The target is a secreted protein from Corynebacterium, or possibly one domain of it.

Target sequence: MKKTIALCTSALFASATLVGCGSSSEWDGAWSGDVTPTESGQPHGAATLTIDGGDCSWELTEPTGETNDARCEQDDEEFKLADPLSGRDLEYKGQINGDTLTMTPDNDRAEKIGVMVLTRTTDEEN

Its site includes strand residues V35, G45, L60, T61 and E62, with I113 from a helix alongside. Nearby are D83, a loop bearing L85 and S86, and the positively charged R88, R109 and K112.

The starting design is a helical minibinder of 84 residues: SIMVERYKKLVHRFVSVLERFDKAEEEGDHSGKERMLREAKEAKALFKKWAVYFEKEGLHFHKNNAMYMEEEAKELIEELRAFN

Structure prediction before any mutation:
């Protein structure tokens, strides 16, 4: 893992161990899945969302395969994803059910993207 | 891609106009109004052209973004016209 961060070794992610109770949230991890545009009949895109403590990033992929990435902010179920093309806030409300994170648009810009249904993916996939 | 980077530069220029307008409103400074209005109108027209380009390329999210940015440029034009 690229997380110097997970300076497992030194930071002692150990770190993970050092933070003890109340450490990572249920949101932490890598998520990927389909983006279903609000307009019916439109082809689906894809997204990934990576949450690692204080870091949040995401990717948006066109049905054609074109992919762009940006930063995001996560505060419990409230998400602000930077639109990778314009930097404007896409506001979403997240809901976890098992291994599924459903991201529902919460402002007009996010409505233009659509609902994201993401599945938790593990680092081992890599 | 090169085309996406060109589009992002347009967005950056437009956001710069938004920031200048916010400052002008805060200060009550009308001296730059006509220039900002000209820049906003140019941006609106360019966003419309980019939306057409993205649609031809099958880039759905890009197209929708350009259409939304055109709408934001339209709103800025209306605000600038009301800024007296």
């Amino acid at each position: 893992m690229k997380k110097t961060i997970a300076l497992c070794t030194s930071a002692l992610f150990a770190s993970a161990t050092l933070v003890g109770c109340g450490s990572s949230s249920e949101w932490d991890g890598a998520w990927s899945g389909d983006v279903t545009p609000t307009e019916s009949g439109q082809p689906h895109g894809a997204a990934t969302l990576t949450i690692d403590g204080g870091d949040c990033s995401w990717e948006l992929t066109e049905p054609t395969g074109e992919t762009n990435d940006a930063r995001c902010e996560q505060d419990d179920e409230e998400f602000k994803l930077a639109d990778p093309l314009s930097g404007r806030d896409l506001e979403y409300k997240g809901q976890i059910n098992g291994d599924t994170l459903t991201m529902t648009p919460d402002n007009d810009r996010a409505e233009k993207i659509g609902v994201m249904v993401l599945t938790r993916t593990t680092d081992e996939e890599n | 891609s090169i085309m996406v980077e060109r589009y992002k530069k347009l967005v950056h220029r437009f956001v710069s106009v938004l920031e200048r307008f916010d400052k002008a409103e805060e200060e009550g400074d009308h001296s730059g109004k006509e220039r900002m209005l000209r820049e906003a109108k140019e941006a609106k027209a360019l966003f419309k052209k980019w939306a057409v380009y993205f649609e031809k390329e099958g880039l759905h999210f890009h197209k929708n973004n350009a259409m939304y940015m055109e709408e934001e440029a339209k709103e800025l034009i209306e605000e600038l016209r009301a800024f007296n």

All structures and effects here come from comparing computer predictions, and none is measured. Each trial makes substitutions in the working design, the best binder up to that point, and is judged against it.

Q: Is it true that L59→G would leave binding to the target unaffected?

A: Yes, predicted binding is essentially unaffected. Binder L59, in the loop before helix 3, rests against the target's E62 and E66. Glycine only grazes E62, while binder Y7 gains contact with target L85. The leucine seems dispensable, but the working design stays as it is.

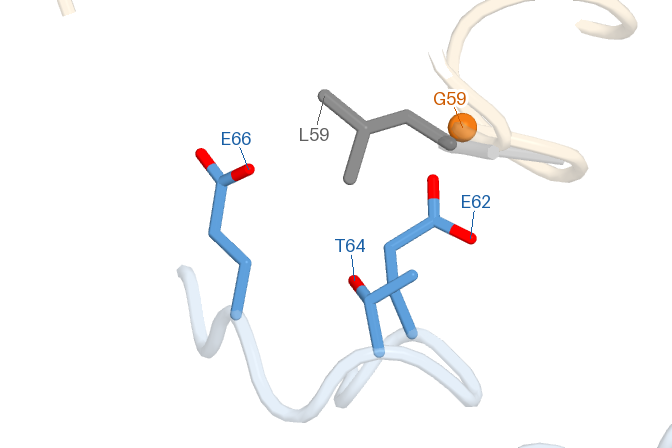
L59→G near target E62, T64 and E66, with the old side chain gray, the new residue orange and the target's residues blue. These views use one predicted model apiece and draw its polar contacts as dashes; the description keeps to bonds found in a majority of the models.

Q: How does H62→F/E72→D change binding?

A: It erodes predicted binding and is set aside. In helix 3, binder H62 hydrogen-bonds to target E62 and N68, and binder E72 forms salt bridges with target R88 and R109. Phenylalanine is bulkier and lacks histidine's polar nitrogens, while aspartate keeps the charge on a shorter arm. The variant cannot be placed reliably, and neither substitution can be blamed alone.

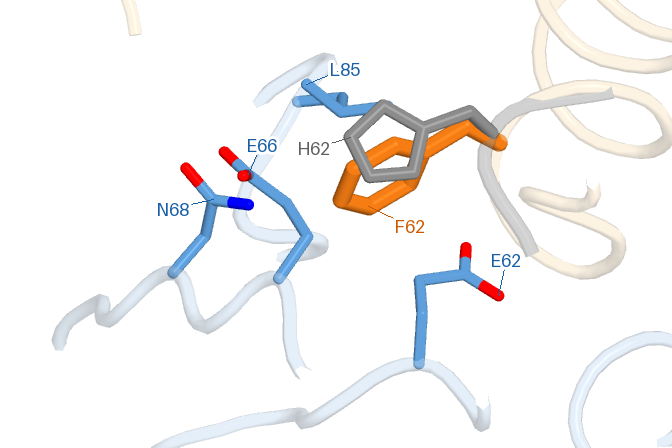
H62→F beside target E62, E66, N68 and L85.

Q: If Y7→F went into the binder, would the complex be more or less stable?

A: Far less stable, by prediction, so tyrosine stays. Binder Y7, in helix 1, only brushes target L85, yet removing its hydroxyl leaves no dependable bound arrangement. The contacts do not explain so large a loss.

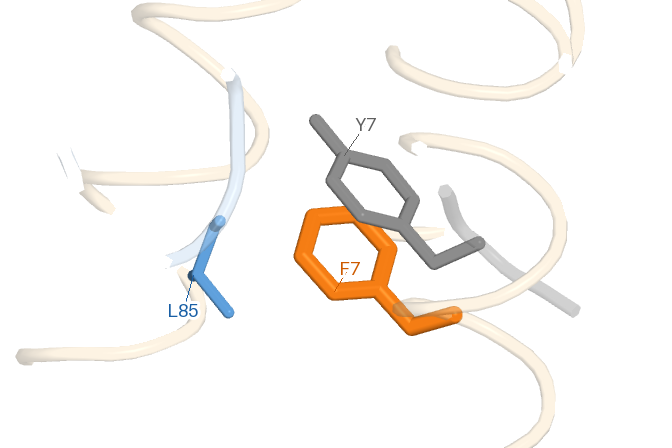
Y7→F next to target L85.

Q: Would E57→P/G58→I leave binding as it is?

A: No, binding is expected to drop sharply, and the pair is discarded. Binder E57 in helix 2 lightly touches target T64, and G58 in the following loop skims target E62 and T64. The variant's position is uncertain. Proline can disrupt a helix and isoleucine cannot turn as freely as glycine, so either might distort the approach to helix 3.

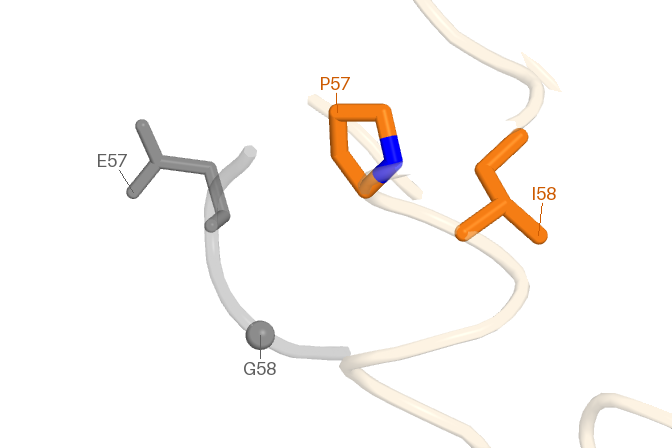
E57→P/G58→I laid onto the working design's pose, with no target residue near enough to draw.

Q: What does K8→M/F61→I do to binding?

A: It greatly weakens computed binding, and neither substitution is kept. Binder K8 in helix 1 lies against target L85. Binder F61 in helix 3 nestles among target V35, G45, L60, T61, E62 and I113, with a backbone hydrogen bond to E62. No trustworthy placement emerges for the variant. Branched isoleucine may fill this pocket less well than a flat ring, though K8→M could also contribute.

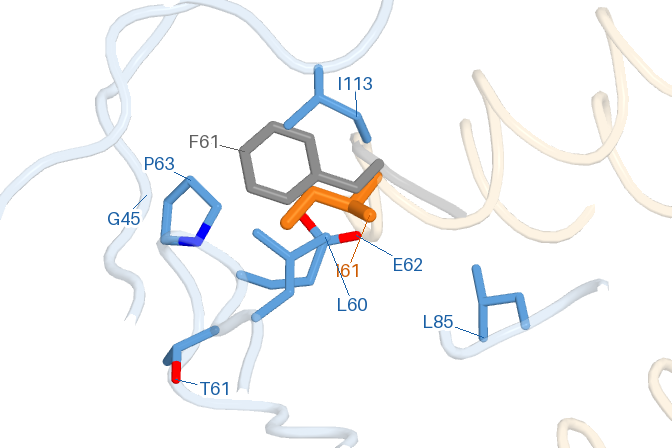
F61→I laid onto the working design's pose, among target residues including G45, L60, E62 and I113.

Q: With F61→D in the binder, would the complex be more or less stable?

A: The modelled complex is far less stable, so F61 remains. Aspartate puts a small charged group in place of the ring that meets target V35, L60 and I113, and the binder no longer settles convincingly. Lost packing and the cost of burying a charge are likely reasons.

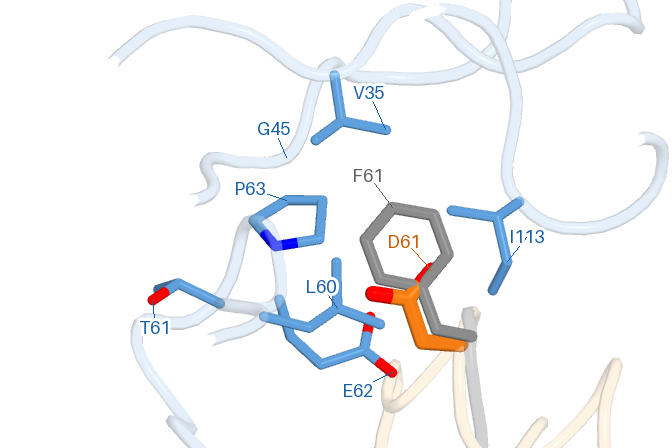
F61→D overlaid on the working design's pose, with target V35, L60, I113 and their neighbours.

Q: Is it true that E72→N would make no difference to binding?

A: No, predicted binding drops, and the substitution is dropped too. Neutral asparagine cannot reproduce the salt bridges from binder E72 to target R88 and R109. Its own contacts are uncertain, but the result suggests that these arginines favor a negatively charged partner.

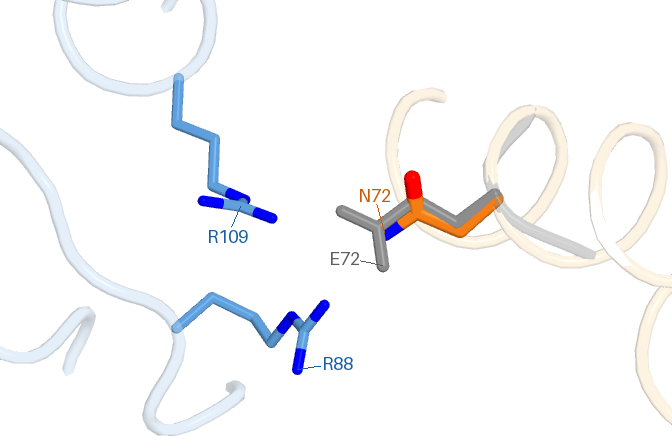
E72→N laid onto the working design's pose, beside target R88 and R109.

Q: How does V11→Q/F61→H affect binding?

A: It severely erodes modelled binding and is not carried forward. Binder V11 in helix 1 touches target S86, while binder F61 fills the largely nonpolar pocket. Both replacements are more polar, and the variant has no reliable placement. Histidine may suit the pocket poorly despite its ring, but the two effects cannot be separated.

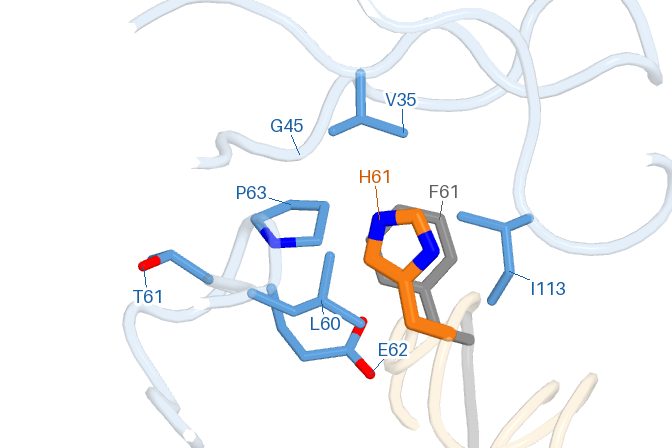
F61→H among target residues including V35, L60, E62 and I113.

Q: If the binder carried L59→Q/Y68→T, would the complex gain or lose stability?

A: It is predicted to be about equally stable, and the working design is unchanged. Binder Q59 still lies against target E62 and trades leucine's packing on target E66 for a hydrogen bond. In helix 3, binder Y68 leans on target R109, whereas threonine hardly reaches R109 or K112. Binder Y7 also gains contact with target L85, so small gains and losses may cancel.

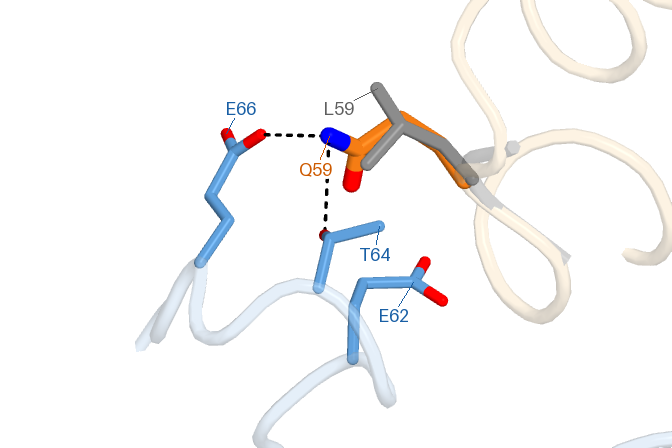
L59→Q beside target E62, T64 and E66.

Q: Would H60→T/E72→D leave binding unaffected?

A: No, predicted binding rises greatly, and this becomes the working design. At the start of helix 3, binder H60 contacts target P37 and Q42. Threonine meets target Q42 and P63 instead, keeping the backbone hydrogen bond to target E62. Binder D72 retains the salt bridges to target R88 and R109.

Elsewhere, binder N64 gains packing on target K112, and binder Y68 touches and hydrogen-bonds to target D83. Binder L59 loses contact with target E66, and binder H62 loses its bond to target N68. The shorter side chains may seat the helix better, but this trial credits only the pair.

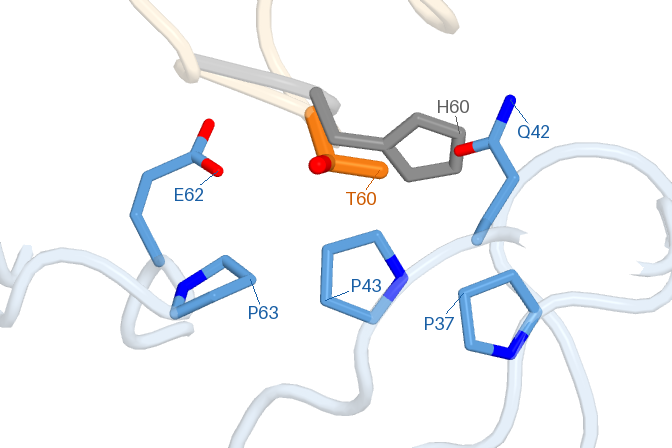
H60→T with target P37, Q42, P43, E62 and P63.

Q: Briefly, how does N65→M change binding?

A: It weakens computed binding, so asparagine stays. Binder N65, in helix 3, hydrogen-bonds to target D83 and S86 and touches L85. Methionine loses those bonds and lies against target R109 as the binder shifts. Binder V4, Y7 and F54 come against target L85, but other contacts go, including a salt bridge from binder K63 to target E39. The small polar amide probably helps align the helix.

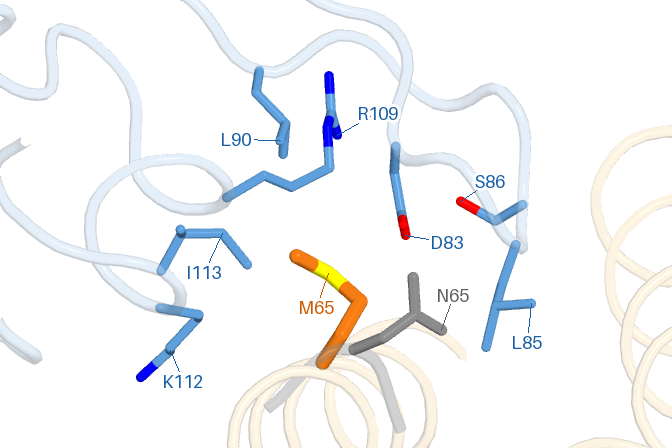
N65→M amid target residues including D83, L85, S86 and R109.

Q: If F61→L went in, would the complex be more or less stable?

A: Less stable in the prediction, and leucine is not kept. It preserves the backbone bond to target E62 and contact with target L60 and E62, but misses target V35, P37, G45, T61 and I113, all of which the ring reaches. Being hydrophobic is apparently not enough to fill this pocket.

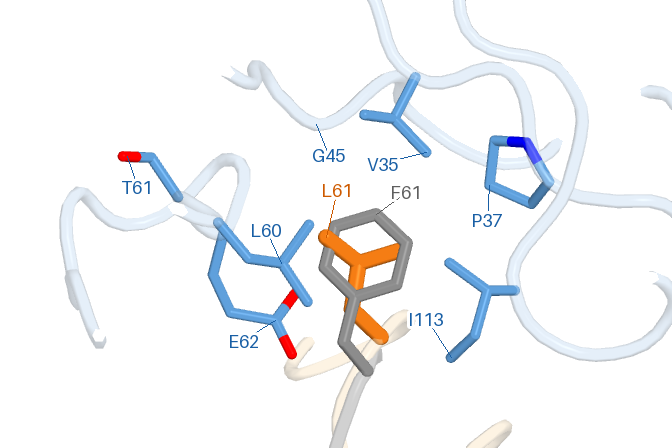
F61→L with target V35, P37, G45, L60, T61, E62 and I113.

Q: Is it true that V11→A would leave binding unchanged?

A: No, binding is predicted to rise, and alanine joins the working design. Like valine, it touches target S86. Binder Y7 now meets target L85, binder K8 hydrogen-bonds to target N68, and binder H12 meets target S86, although helix 3 gives up some packing on target P63, D83 and K112. The smaller side chain may let helix 1 lie closer to the target's loop.

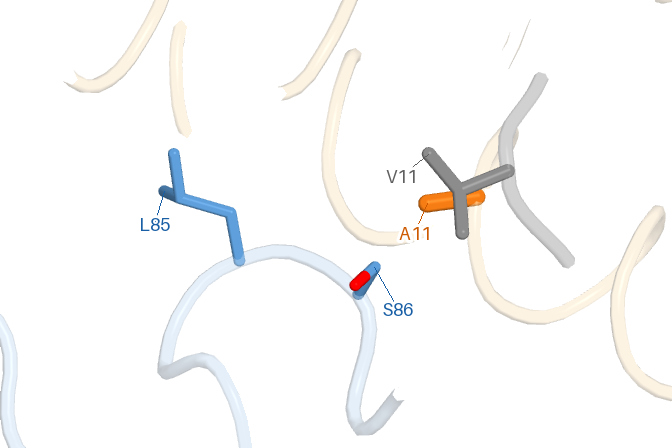
V11→A beside target L85 and S86.

Q: What does H12→E/Y68→W do to binding?

A: It erodes expected binding, and both are set aside. Binder H12 in helix 1 rests on target S86, while glutamate finds no lasting partner. Binder Y68 at this stage hydrogen-bonds to target D83 and S86 and lies against R88 and R109, whereas tryptophan contacts target K112 instead. Hydrogen bonds from binder N64 to target K112 and from binder N65 to target S86 also disappear. Either substitution could be responsible.

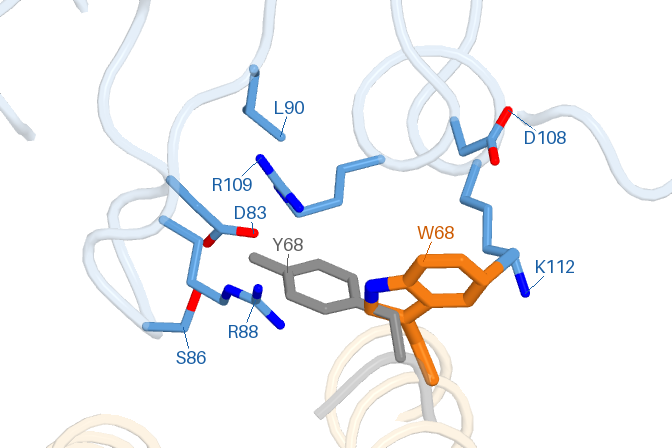
Y68→W among target residues including D83, S86, R88, R109 and K112.

Q: Would Y68→E make the complex more or less stable?

A: Less stable, as modelled, so tyrosine remains. Glutamate forms a salt bridge with target K112 but gives up tyrosine's hydrogen bonds to target D83 and S86 and its packing on R88 and R109. Binder D72 gains a bridge to target R109, while binder M69 loses contact with target R88. A negative charge near target D83 may offset the added attraction.

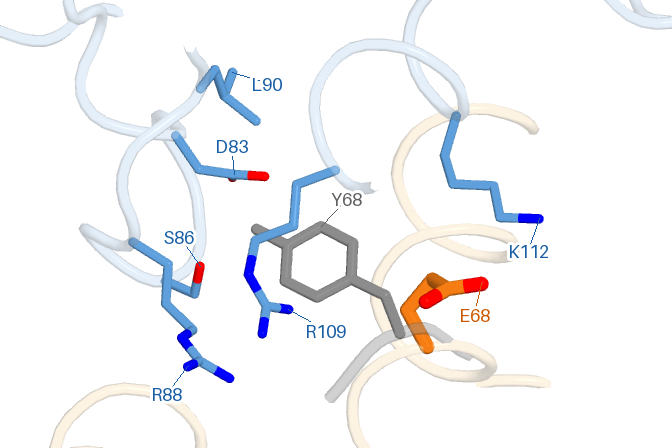
Y68→E with target D83, S86, R88, L90, R109 and K112.

Q: Would the reversal T60→H leave binding unaffected?

A: Yes, computed binding is much the same, and the working design keeps threonine. Both residues make the backbone hydrogen bond to target E62. Histidine adds contact with target P43, and binder L59 regains target E66. This hints that E72→D mattered more in the earlier pair, although the binder now also carries A11.

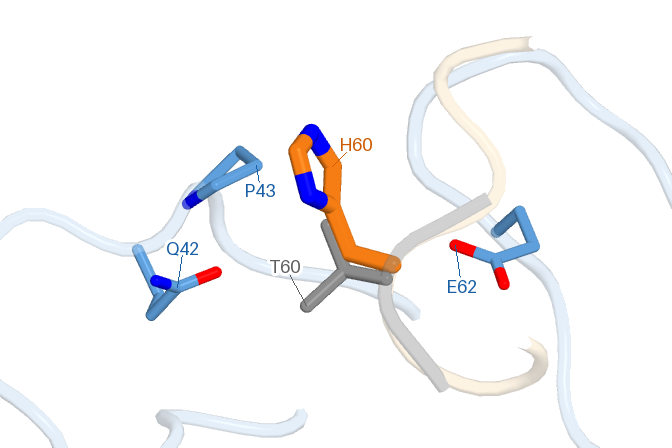
T60→H beside target Q42, P43 and E62.

Q: In short, how does F61→E change binding?

A: It sharply reduces predicted binding and is discarded. With glutamate replacing the ring against target V35, L60 and I113, the binder has no well-defined place on the target. Like aspartate, it probably suffers from bringing a charge into a nonpolar pocket beside the target's acidic E62.

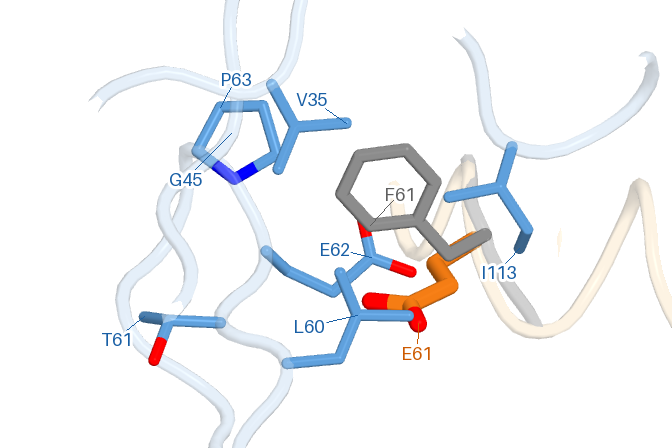
F61→E overlaid on the working design's pose, near target V35, L60, E62 and I113.

Q: If H62→G went into the binder, would the complex be more or less stable?

A: More stable, by prediction, and glycine enters the working design. Histidine's side chain here hydrogen-bonds to target E62 and N68 and touches target E62, E66 and L85. Glycine keeps only the backbone bond to target E62. Binder K8, L59 and T60 gain packing on target N68, E66 and P63 respectively, while binder N65 and Y68 lose some hydrogen bonds. Removing bulk may let the neighbours fit more closely, which would also agree with the loss for the pair containing H62→F.

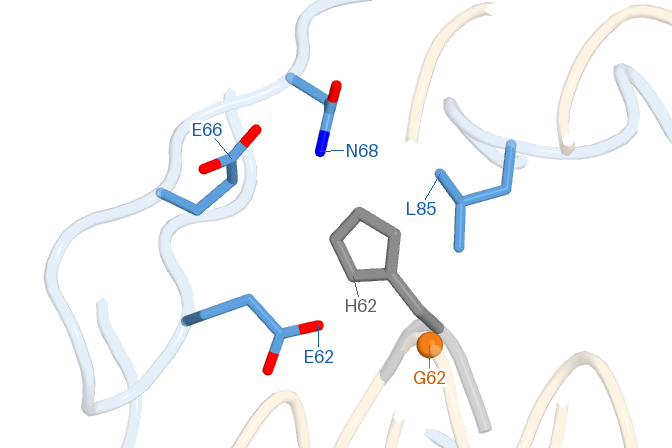
H62→G beside target E62, E66, N68 and L85.

Q: Is it true that F61→W would have no effect on binding?

A: No, modelled binding falls steeply, so phenylalanine stays. Tryptophan keeps most of the pocket contacts, reaches target P37, H44 and P63, and hydrogen-bonds to the backbone of target I113. It loses target T61, and binder T60 loses target P63. The contacts alone do not explain the fall, though the larger ring may crowd the pocket.

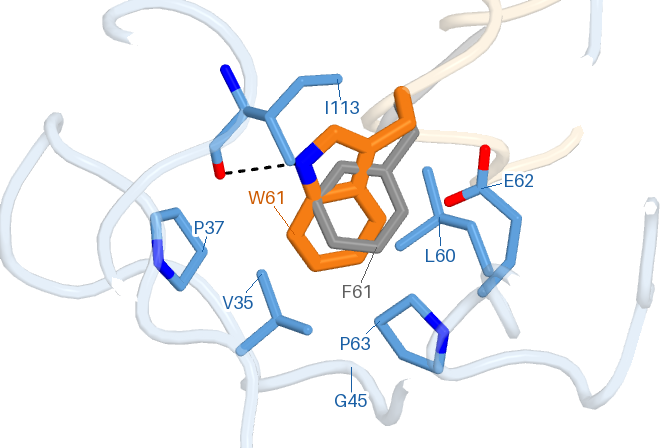
F61→W among target V35, P37, G45, L60, E62, P63 and I113.

The best design overall carries V11→A/H60→T/H62→G/E72→D. It is predicted to bind far better than the starting design, and its interface is modelled with confidence.

Final sequence: SIMVERYKKLAHRFVSVLERFDKAEEEGDHSGKERMLREAKEAKALFKKWAVYFEKEGLTFGKNNAMYMEEDAKELIEELRAFN

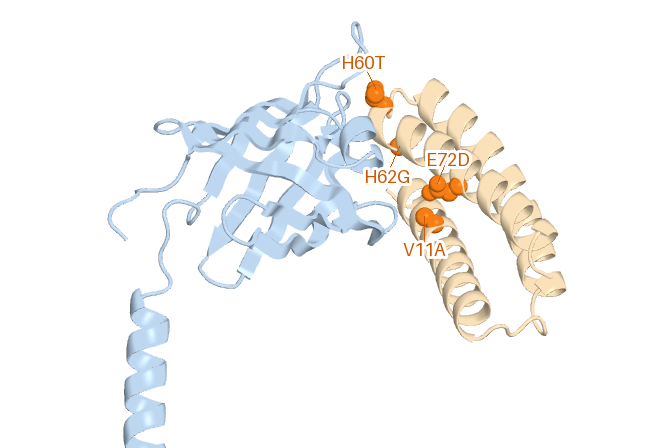
The whole final complex, with the target pale blue, the binder pale orange and the side chains that differ from the start as orange spheres.

The predictions favor a binder anchored by phenylalanine at position 61, in the pocket lined by target V35, G45, L60 and I113. Leucine fares worse there, and tryptophan or an acid far worse, as do the pairs containing isoleucine or histidine. Binder positions 60 to 62 hold target E62 through backbone hydrogen bonds. Threonine or histidine serves at 60, glycine is preferred at 62, and neighbouring position 59 is tolerant.

Further along helix 3, the predictions favor asparagine over methionine at 65, facing target D83, and an acid at 72, where the final aspartate pairs with target R88. Tyrosine at 68 lies against target D108, R109 and K112. Threonine is tolerated there within a pair, but glutamate is best avoided.

On helix 1, they favor tyrosine at 7 beside target L85 and a small alanine at 11 against target S86, with binder K8 and H12 adding contacts to the same loop. They disfavor removing the hydroxyl of binder Y7, replacing the acid at 72 with asparagine, or putting proline and isoleucine together at 57 and 58 in the turn before helix 3.